Interviewer: An acidic glutamate sits in a loop at the edge of this mostly helical site, right beside a greasy isoleucine. The target is SutR, an HTH-type transcriptional regulator from Comamonadaceae: MNAFVEDFGVAVRQLREAHGWSQEQLAERSDLNRSYVGEVERGRVIPSIVTAHKLATALEINIVHLLSRCEQLGQSRLARRINLAAIAC

The starting antibody Fv, numbered sequentially along each chain, is: VH: QVQLVQSGAEVKKPGASVKLSCKASGFSFSVFFTSWVRQAPGQGLEWMGEIYPLFGDTNYAQKFQGRVTITADTSTSTAYMELSSLRSEDTAVYYCARLLRRYRLTSSRRRSSGEDSWGQGTLVTVSS VL: DIQMTQSPSSLSASVGDKVTITCHASQGISNALAWYQQKPGKAPKPLIYAARNLHSGVPSRFSGGGSGADYTLTISSLQPEDFATYYCQQAYSYTYTFGQGTKVEIK

Predicted complex (target, then binder):
Amino acid sequence: MNAFVEDFGVAVRQLREAHGWSQEQLAERSDLNRSYVGEVERGRVIPSIVTAHKLATALEINIVHLLSRCEQLGQSRLARRINLAAIAC
Amino acid sequence: QVQLVQSGAEVKKPGASVKLSCKASGFSFSVFFTSWVRQAPGQGLEWMGEIYPLFGDTNYAQKFQGRVTITADTSTSTAYMELSSLRSEDTAVYYCARLLRRYRLTSSRRRSSGEDSWGQGTLVTVSS
Amino acid sequence: DIQMTQSPSSLSASVGDKVTITCHASQGISNALAWYQQKPGKAPKPLIYAARNLHSGVPSRFSGGGSGADYTLTISSLQPEDFATYYCQQAYSYTYTFGQGTKVEIK
């Protein structure tokens, strides 16, 4: 559960950075507190479904695609773990 | 400034395919949906579909599902729309556009942090 | 796909008239509705987003209203430059749709 929350934070941060926005700019667009956006990105808080939807809207992405990105991050993390174990001799 | 510059006019025969391009500048192309909208002569606007370039995810209008393919090249900031099995009723001006979502969750009342932007349009004529 | 039905399809009006155009969605769209103005040979120009918010540079004689599935565009005092075709567009679902358009002509 905390790994998914961290993956969500990474997805939000990556999209925000791809837009070229500061955390303050994302907070303003999403009607959220700027320090809260920071906590979300660092995986230190568990956002509500409503908060996740606000972030997706602000990032100009559908919530389905944002959550799919979260799953892709988790799958990539698992795949890298498997590859490291296979390489370790 | 936001710009969308489209490829030139095309003349096609029925049964052929057409592939149009739309080059974006002035914004982070990969993280905005690019939409394609057409307008037949004397007719209304018809949304065809969209792409999210970073992930390559697409949504198509039901009418065009199976005939339309929208792609994007993030390295050149260019979206493409291909329409197959052309018929005379596909004669239209085809627009690419950056159409921003407008939800009631946004607190902006009179100002938007962005605006919808449209390309200049590309005329596709399908005639025998 | 969500169907958008505009009414009327066309209207004739004089400068100074109040004009109201309606847009009906086949389901509730939670104010995710835009209005566009289009003149012949031009790309559509955005007027209103989120049902009632004016885009920058749009005159205050334009206003949007409604909620749920039923929305309106009102021009309080029609001006010569307002003769155009107007479209509503929902942005609620993953597949956007436009209304069929309302042509506003000089009487």
């Amino acid at each position: 559960m905390n790994a998914f929350v961290e993956d969500f934070g990474v997805a939000v941060r990556q999209l925000r950075e791809a837009h070229g926005w500061s955390q303050e700019q994302l907070a303003e667009r999403s009607d959220l507190n700027r320090s809260y956006v920071g906590e979300v990105e660092r995986g230190r808080v568990i956002p509500s479904i409503v908060t996740a939807h606000k972030l997706a809207t602000a990032l100009e992405i559908n919530i389905v695609h944002l959550l799919s990105r979260c799953e892709q991050l988790g799958q990539s993390r698992l795949a890298r773990r498997i590859n490291l174990a296979a390489i370790a001799c | 400034q936001v710009q969308l510059v489209q490829s030139g006019a095309e003349v096609k025969k029925p049964g052929a395919s057409v592939k149009l391009s739309c080059k974006a500048s002035g914004f982070s192309f990969s993280v905005f949906f690019t939409s394609w909208v057409r307008q037949a002569p004397g007719q209304g606007l018809e949304w065809m579909g969209e792409i999210y370039p970073l992930f390559g995810d697409t949504n198509y209008a039901q009418k065009f599902q199976g005939r339309v393919t929208i792609t994007a090249d993030t390295s050149t900031s260019t979206a493409y729309m291909e329409l197959s099995s052309l018929r005379s009723e596909d004669t239209a001006v085809y627009y690419c556009a950056r159409l921003l979502r407008r939800y009631r969750l946004t607190s902006s009342r009179r100002r938007s942090s962005g605006e919808d932007s449209w390309g200049q349009g590309t005329l596709v004529t399908v005639s025998s | 796909d969500i169907q958008m039905t505009q009414s009327p399809s066309s209207l004739s009006a004089s400068v100074g008239d109040k004009v109201t155009i309606t847009c009906h969605a086949s389901q509730g769209i939670s104010n995710a509705l835009a209005w566009y103005q289009q003149k012949p040979g031009k790309a559509p120009k955005p007027l209103i987003y989120a049902a009632r918010n004016l885009h920058s540079g749009v005159p205050s004689r334009f206003s949007g209203g409604g909620s749920g599935a039923d929305y309106t565009l009102t021009i309080s005092s029609l001006q010569p430059e307002d003769f155009a075709t107007y479209y509503c567009q929902q942005a609620y679902s993953y597949t956007y749709t436009f209304g069929q358009g309302t042509k506003v002509e000089i009487k």

How do they meet?

Designer: Those loop residues are the target's Glu60 and Ile61. Heavy Phe32 lies against Glu60, while heavy Phe33, Tyr52 and Phe55 gather around Ile61. Every structure and outcome here is computed, with no experiment behind it.

Interviewer: How do heavy Y52S and N59S together affect the thermodynamic favourability of binding?

Designer: It is predicted to fall sharply. Heavy Tyr52 covers the target's Leu15 and Ile61, while heavy Asn59 only grazes Asn62 and His65. The mutant has no reliable pose. Losing the ring is a plausible cause, but the changes aren't separated.

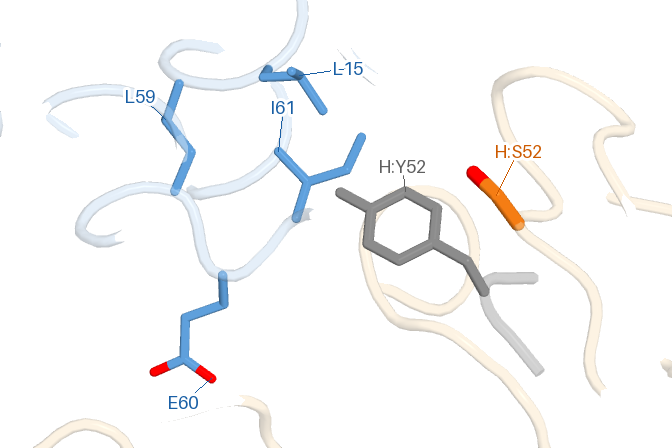
Heavy Y52S near target Leu15 and Ile61, with the old side chain gray, the new one orange and target residues blue. The close-ups each come from a single predicted structure, whose polar contacts are dashed; the text follows the consensus of the predictions, so the two can differ.

Interviewer: Should heavy F33E go into affinity maturation?

Designer: No, it seems to undermine predicted binding badly. The phenylalanine rests on the target's Ile61, Asn62 and His65, and glutamate leaves the pose uncertain. A charge probably suits that packing role poorly, especially near Glu60.

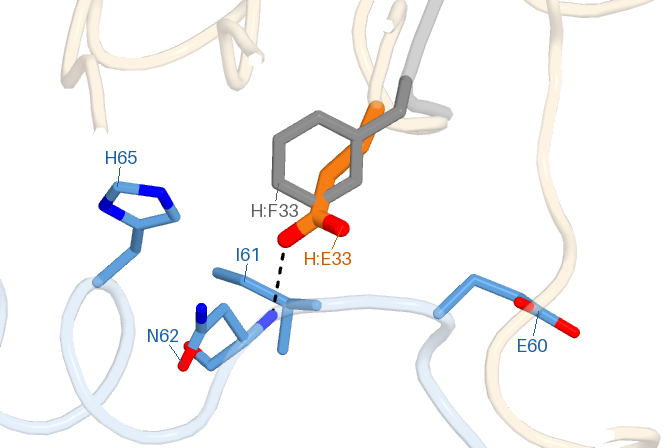
Heavy F33E with target Glu60, Ile61, Asn62 and His65.

Interviewer: With heavy F55L and L100F, does the binder become less sticky?

Designer: Yes, in the prediction. Heavy Phe55 spans the target's Leu15, Ile61 and Arg69, and heavy Leu100 meets Glu60. No dependable pose emerges. Leucine may cover too little, or the new ring may crowd Glu60.

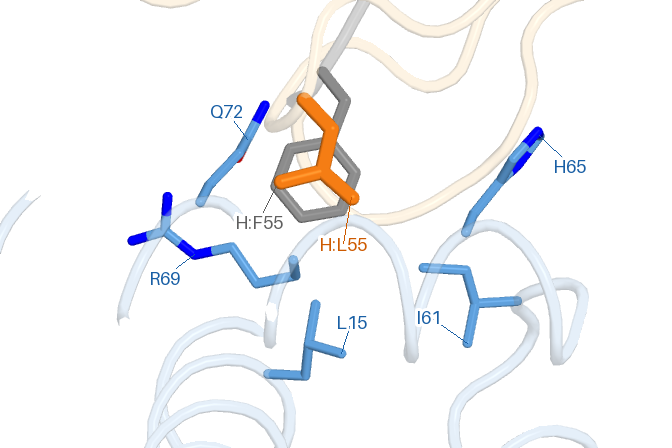
Heavy F55L with target Leu15, Ile61 and Arg69.

Interviewer: What do heavy F55V and Y103D do to favourability?

Designer: Computed favourability drops steeply. Valine is much smaller than the ring it replaces, and heavy Tyr103 has no lasting target contact to lose. Lost coverage is my suspicion, though the pose is unresolved and the added charge could matter.

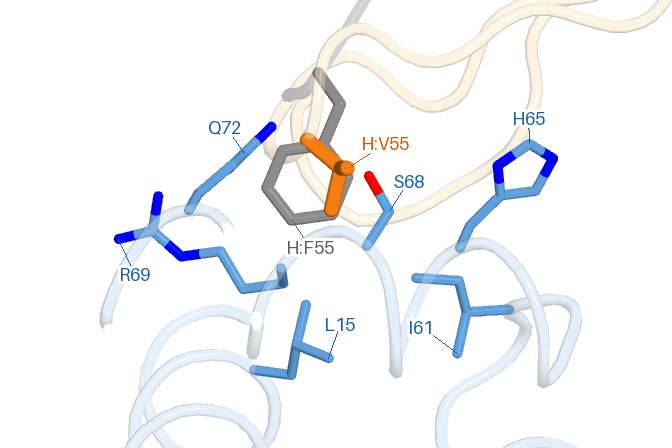
Heavy F55V with target Leu15, Ile61 and Arg69.

Interviewer: Do heavy S28Y and F33H belong in the maturation round?

Designer: No, expected binding is far weaker. The serine's hydrogen bond to the target's Ala18 backbone is put at risk, and a more polar ring replaces heavy Phe33. Without a trustworthy pose, either could be responsible.

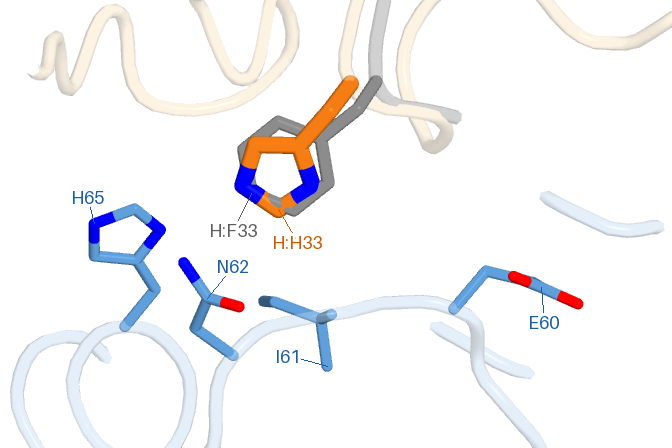
Heavy F33H with target Ile61, Asn62 and His65.

Interviewer: Is the binder less sticky with heavy Y52K and light Y94F?

Designer: Yes, much less in the model. Lysine brings charge to the position facing the target's hydrophobic Leu15 and Ile61, while light Tyr94, against Asn62 and Val64, loses its hydroxyl. The lysine looks more disruptive, but no clear pose supports that inference.

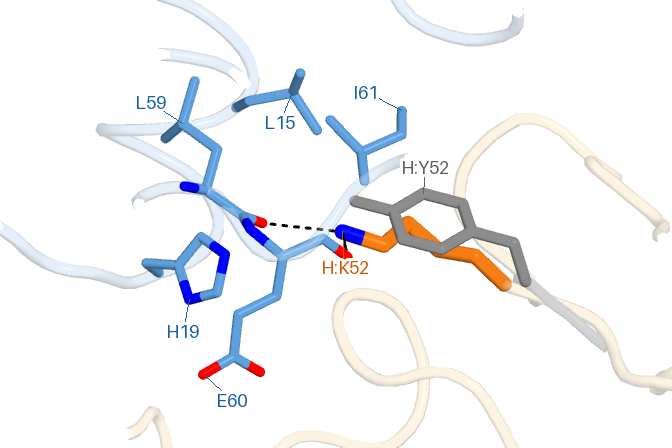
Heavy Y52K with target Leu15 and Ile61.

Interviewer: How does heavy R101N affect favourability?

Designer: It goes down in the prediction. The arginine hydrogen-bonds to the target's Asn62 and, through its backbone, to Glu60. The mutant doesn't settle convincingly, perhaps because asparagine lacks the reach and positive charge.

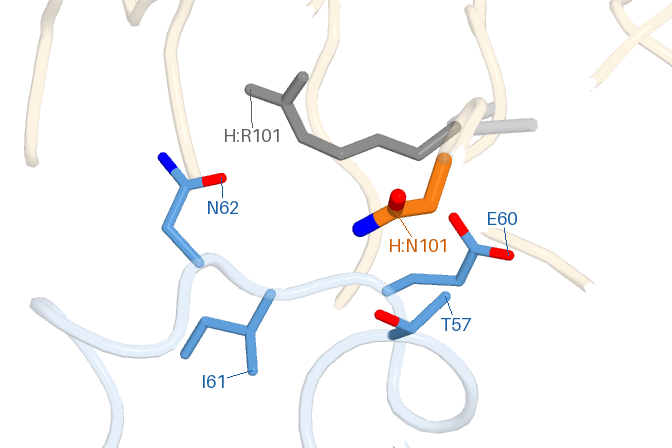
Heavy R101N with target Glu60 and Asn62.

Interviewer: Should heavy F32D combined with R101N go forward?

Designer: No, predicted binding suffers greatly, more than with R101N alone. Heavy Phe32 lies against the target's His19 and Glu60. The pose is again uncertain, but aspartate removes a ring and may repel Glu60. The start remains the running best.

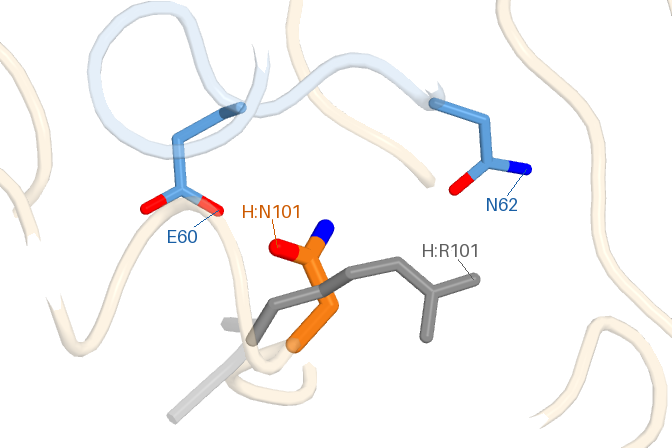
Heavy R101N near target Glu60 and Asn62, with the mutant laid onto the earlier design's pose.

Interviewer: Does heavy R110Y make it less sticky?

Designer: No, it is predicted to become stickier. The arginine has no steady partner, whereas tyrosine settles against the target's Glu28. Heavy Arg101 adds packing on Asn62, though heavy Val31 loses its backbone hydrogen bond to His19. The ring probably extends the interface usefully, and this becomes the running best.

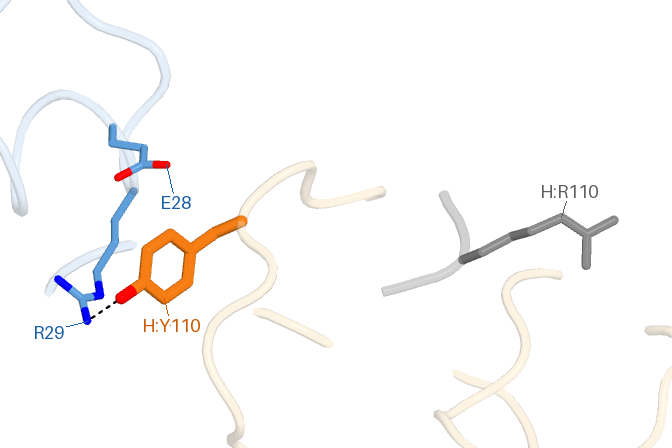
Heavy R110Y with target Glu28 and Arg29, the old binder laid onto the new pose.

Interviewer: On that background, what does heavy Y52F do to favourability?

Designer: Modelled favourability declines. Both rings contact the target's Leu15 and Ile61, and heavy Ser112 even gains a backbone hydrogen bond to Arg29. The contacts don't explain the decline, and tyrosine stays.

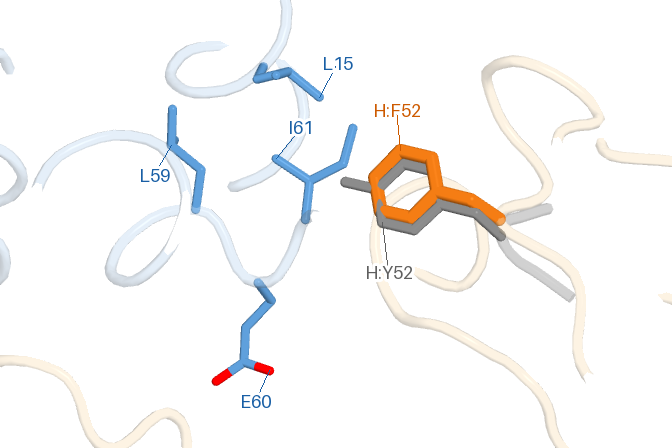
Heavy Y52F with target Leu15 and Ile61.

Interviewer: Should heavy Y52F paired with F55W go into maturation?

Designer: Yes, the pair seems to boost predicted binding and becomes the running best. Tryptophan retains the target's Leu15, Ile61 and Arg69, adds Ala11 and His65, and hydrogen-bonds to Gln14. The pose shifts: heavy Phe52 trades Ile61 for His65, and heavy Leu54 reaches Gln14, Leu15 and Ala18. Heavy Phe33 leaves Ile61 and Asn62, and heavy Asp57 stops packing on His65.

Since Y52F alone loses ground, the broad indole probably drives the gain. Whether it needs Phe52 is unknown.

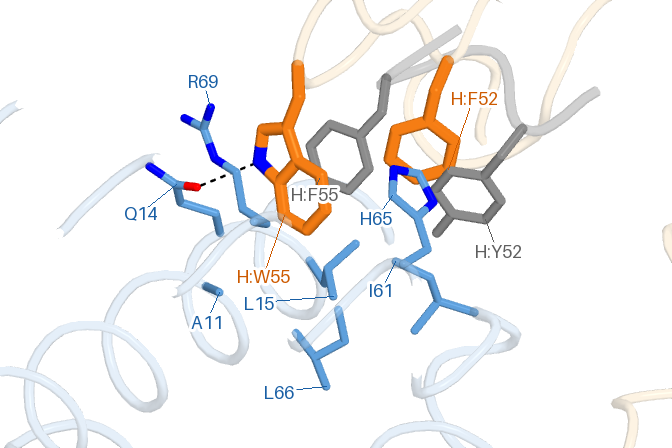
Heavy F55W and Y52F with target Ala11, Gln14, Leu15, Ile61, His65 and Arg69.

Interviewer: Is it less sticky with light Y94E?

Designer: No, about equally sticky in the model. The tyrosine now only brushes the target's Val64, and glutamate finds no stable partner. The position seems peripheral in this pose, and the change isn't kept.

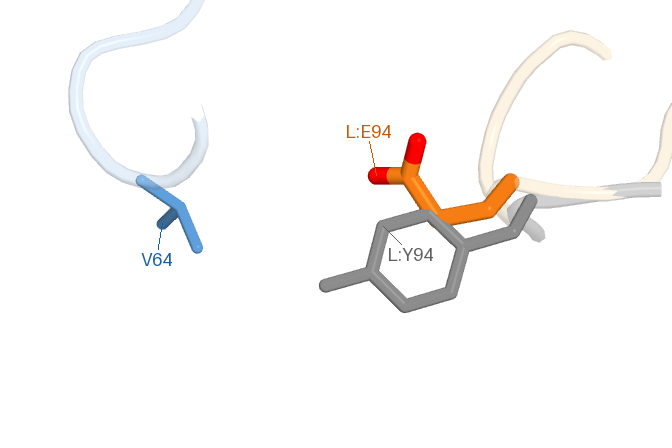
Light Y94E with target Val64.

Interviewer: How does favourability respond to heavy V31I and L54F?

Designer: It is predicted to plunge. Heavy Val31 fits against the target's Leu15, Ala18 and His19, and heavy Leu54 against Gln14, Leu15 and Ala18. No credible pose remains. Either larger side chain could overcrowd that helix face.

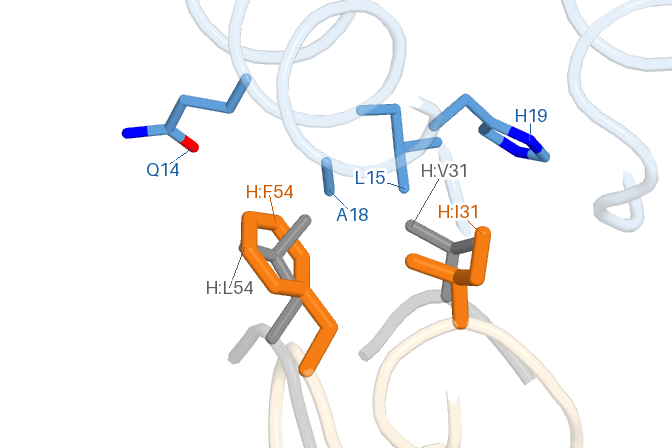
Heavy L54F and V31I with target Gln14, Leu15, Ala18 and His19.

Interviewer: Is heavy F52S one for the maturation round?

Designer: No, expected binding weakens greatly. Phenylalanine bridges the target's Leu15 and His65, and the serine mutant has no well-defined pose. This lone change suggests the position needs a ring's bulk.

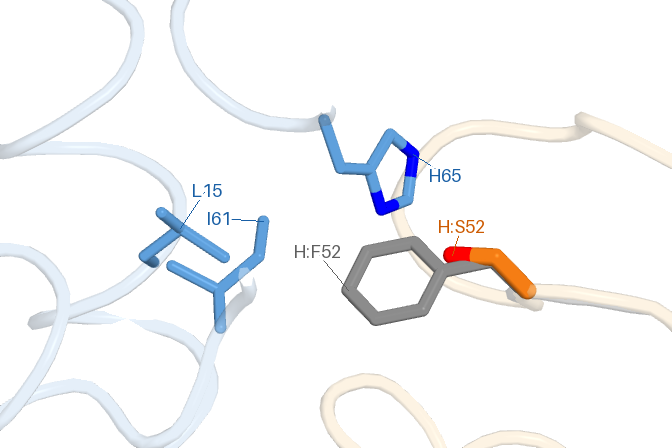
Heavy F52S near target Leu15, Ile61 and His65, with the mutant laid onto the earlier design's pose.

Interviewer: Does stickiness fall with heavy D57Q?

Designer: Yes, steeply in the prediction. Aspartate hydrogen-bonds to the target's His65. Glutamine does too, also packing on it and bonding to its backbone. Heavy Trp55 gains Leu66 and heavy Tyr110 gains Thr57, but heavy Phe52 and Trp55 both lose His65, and heavy Leu54 loses Gln14. The longer side chain may displace the rings, or the lost charge may matter.

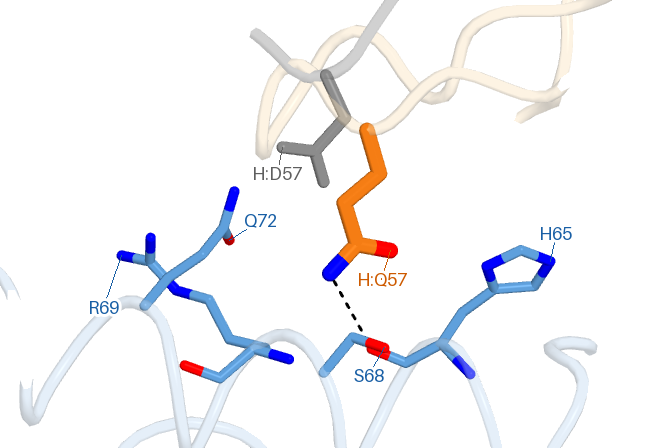
Heavy D57Q with target His65 and Arg69.

Interviewer: What does heavy S30L do to favourability?

Designer: Computed favourability is essentially unaffected. Serine skims the target's Ala18 and leucine packs against it, apparently to little benefit. The change isn't kept.

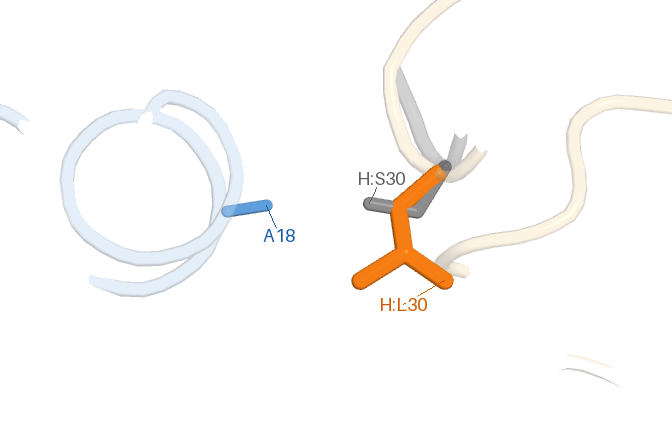
Heavy S30L with target Ala18.

Interviewer: Which design comes out best overall?

Designer: The one carrying heavy R110Y, Y52F and F55W: VH: QVQLVQSGAEVKKPGASVKLSCKASGFSFSVFFTSWVRQAPGQGLEWMGEIFPLWGDTNYAQKFQGRVTITADTSTSTAYMELSSLRSEDTAVYYCARLLRRYRLTSSRYRSSGEDSWGQGTLVTVSS VL: DIQMTQSPSSLSASVGDKVTITCHASQGISNALAWYQQKPGKAPKPLIYAARNLHSGVPSRFSGGGSGADYTLTISSLQPEDFATYYCQQAYSYTYTFGQGTKVEIK

Its predicted binding is far better than the start's, with moderate confidence in the interface.

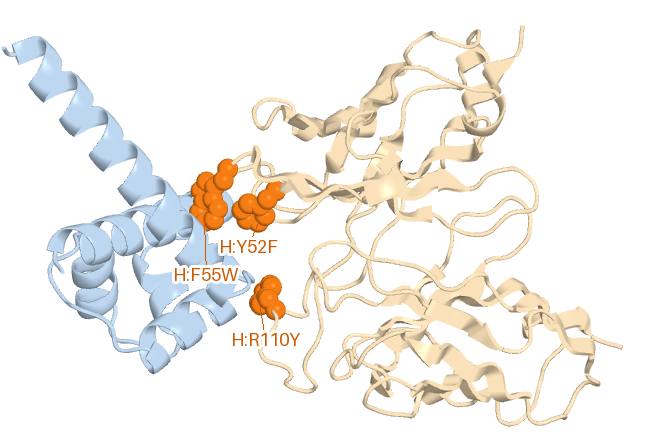
The final complex, target pale blue and binder pale orange, with side chains that differ from the start as orange spheres.

Interviewer: So what does this target want?

Designer: The predictions favor heavy-chain aromatics over its Leu15, Ile61 and His65: tryptophan at 55, which also bonds to Gln14, and rings at 52 and 33. They favor heavy Phe32 against His19 and Glu60, and heavy Tyr110, which ends up against Arg29 and Glu60. Keep modest hydrophobic side chains at heavy 31 and 54 along the Ala18 helix, and short, acidic heavy Asp57 beside His65. Heavy Tyr103 bonds to Asn62 in the final pose, and heavy 101 prefers arginine to asparagine, at least in the starting one.

The predictions argue against shrinking or charging the central rings, enlarging heavy 31 and 54 together, and assuming that an added contact means tighter binding.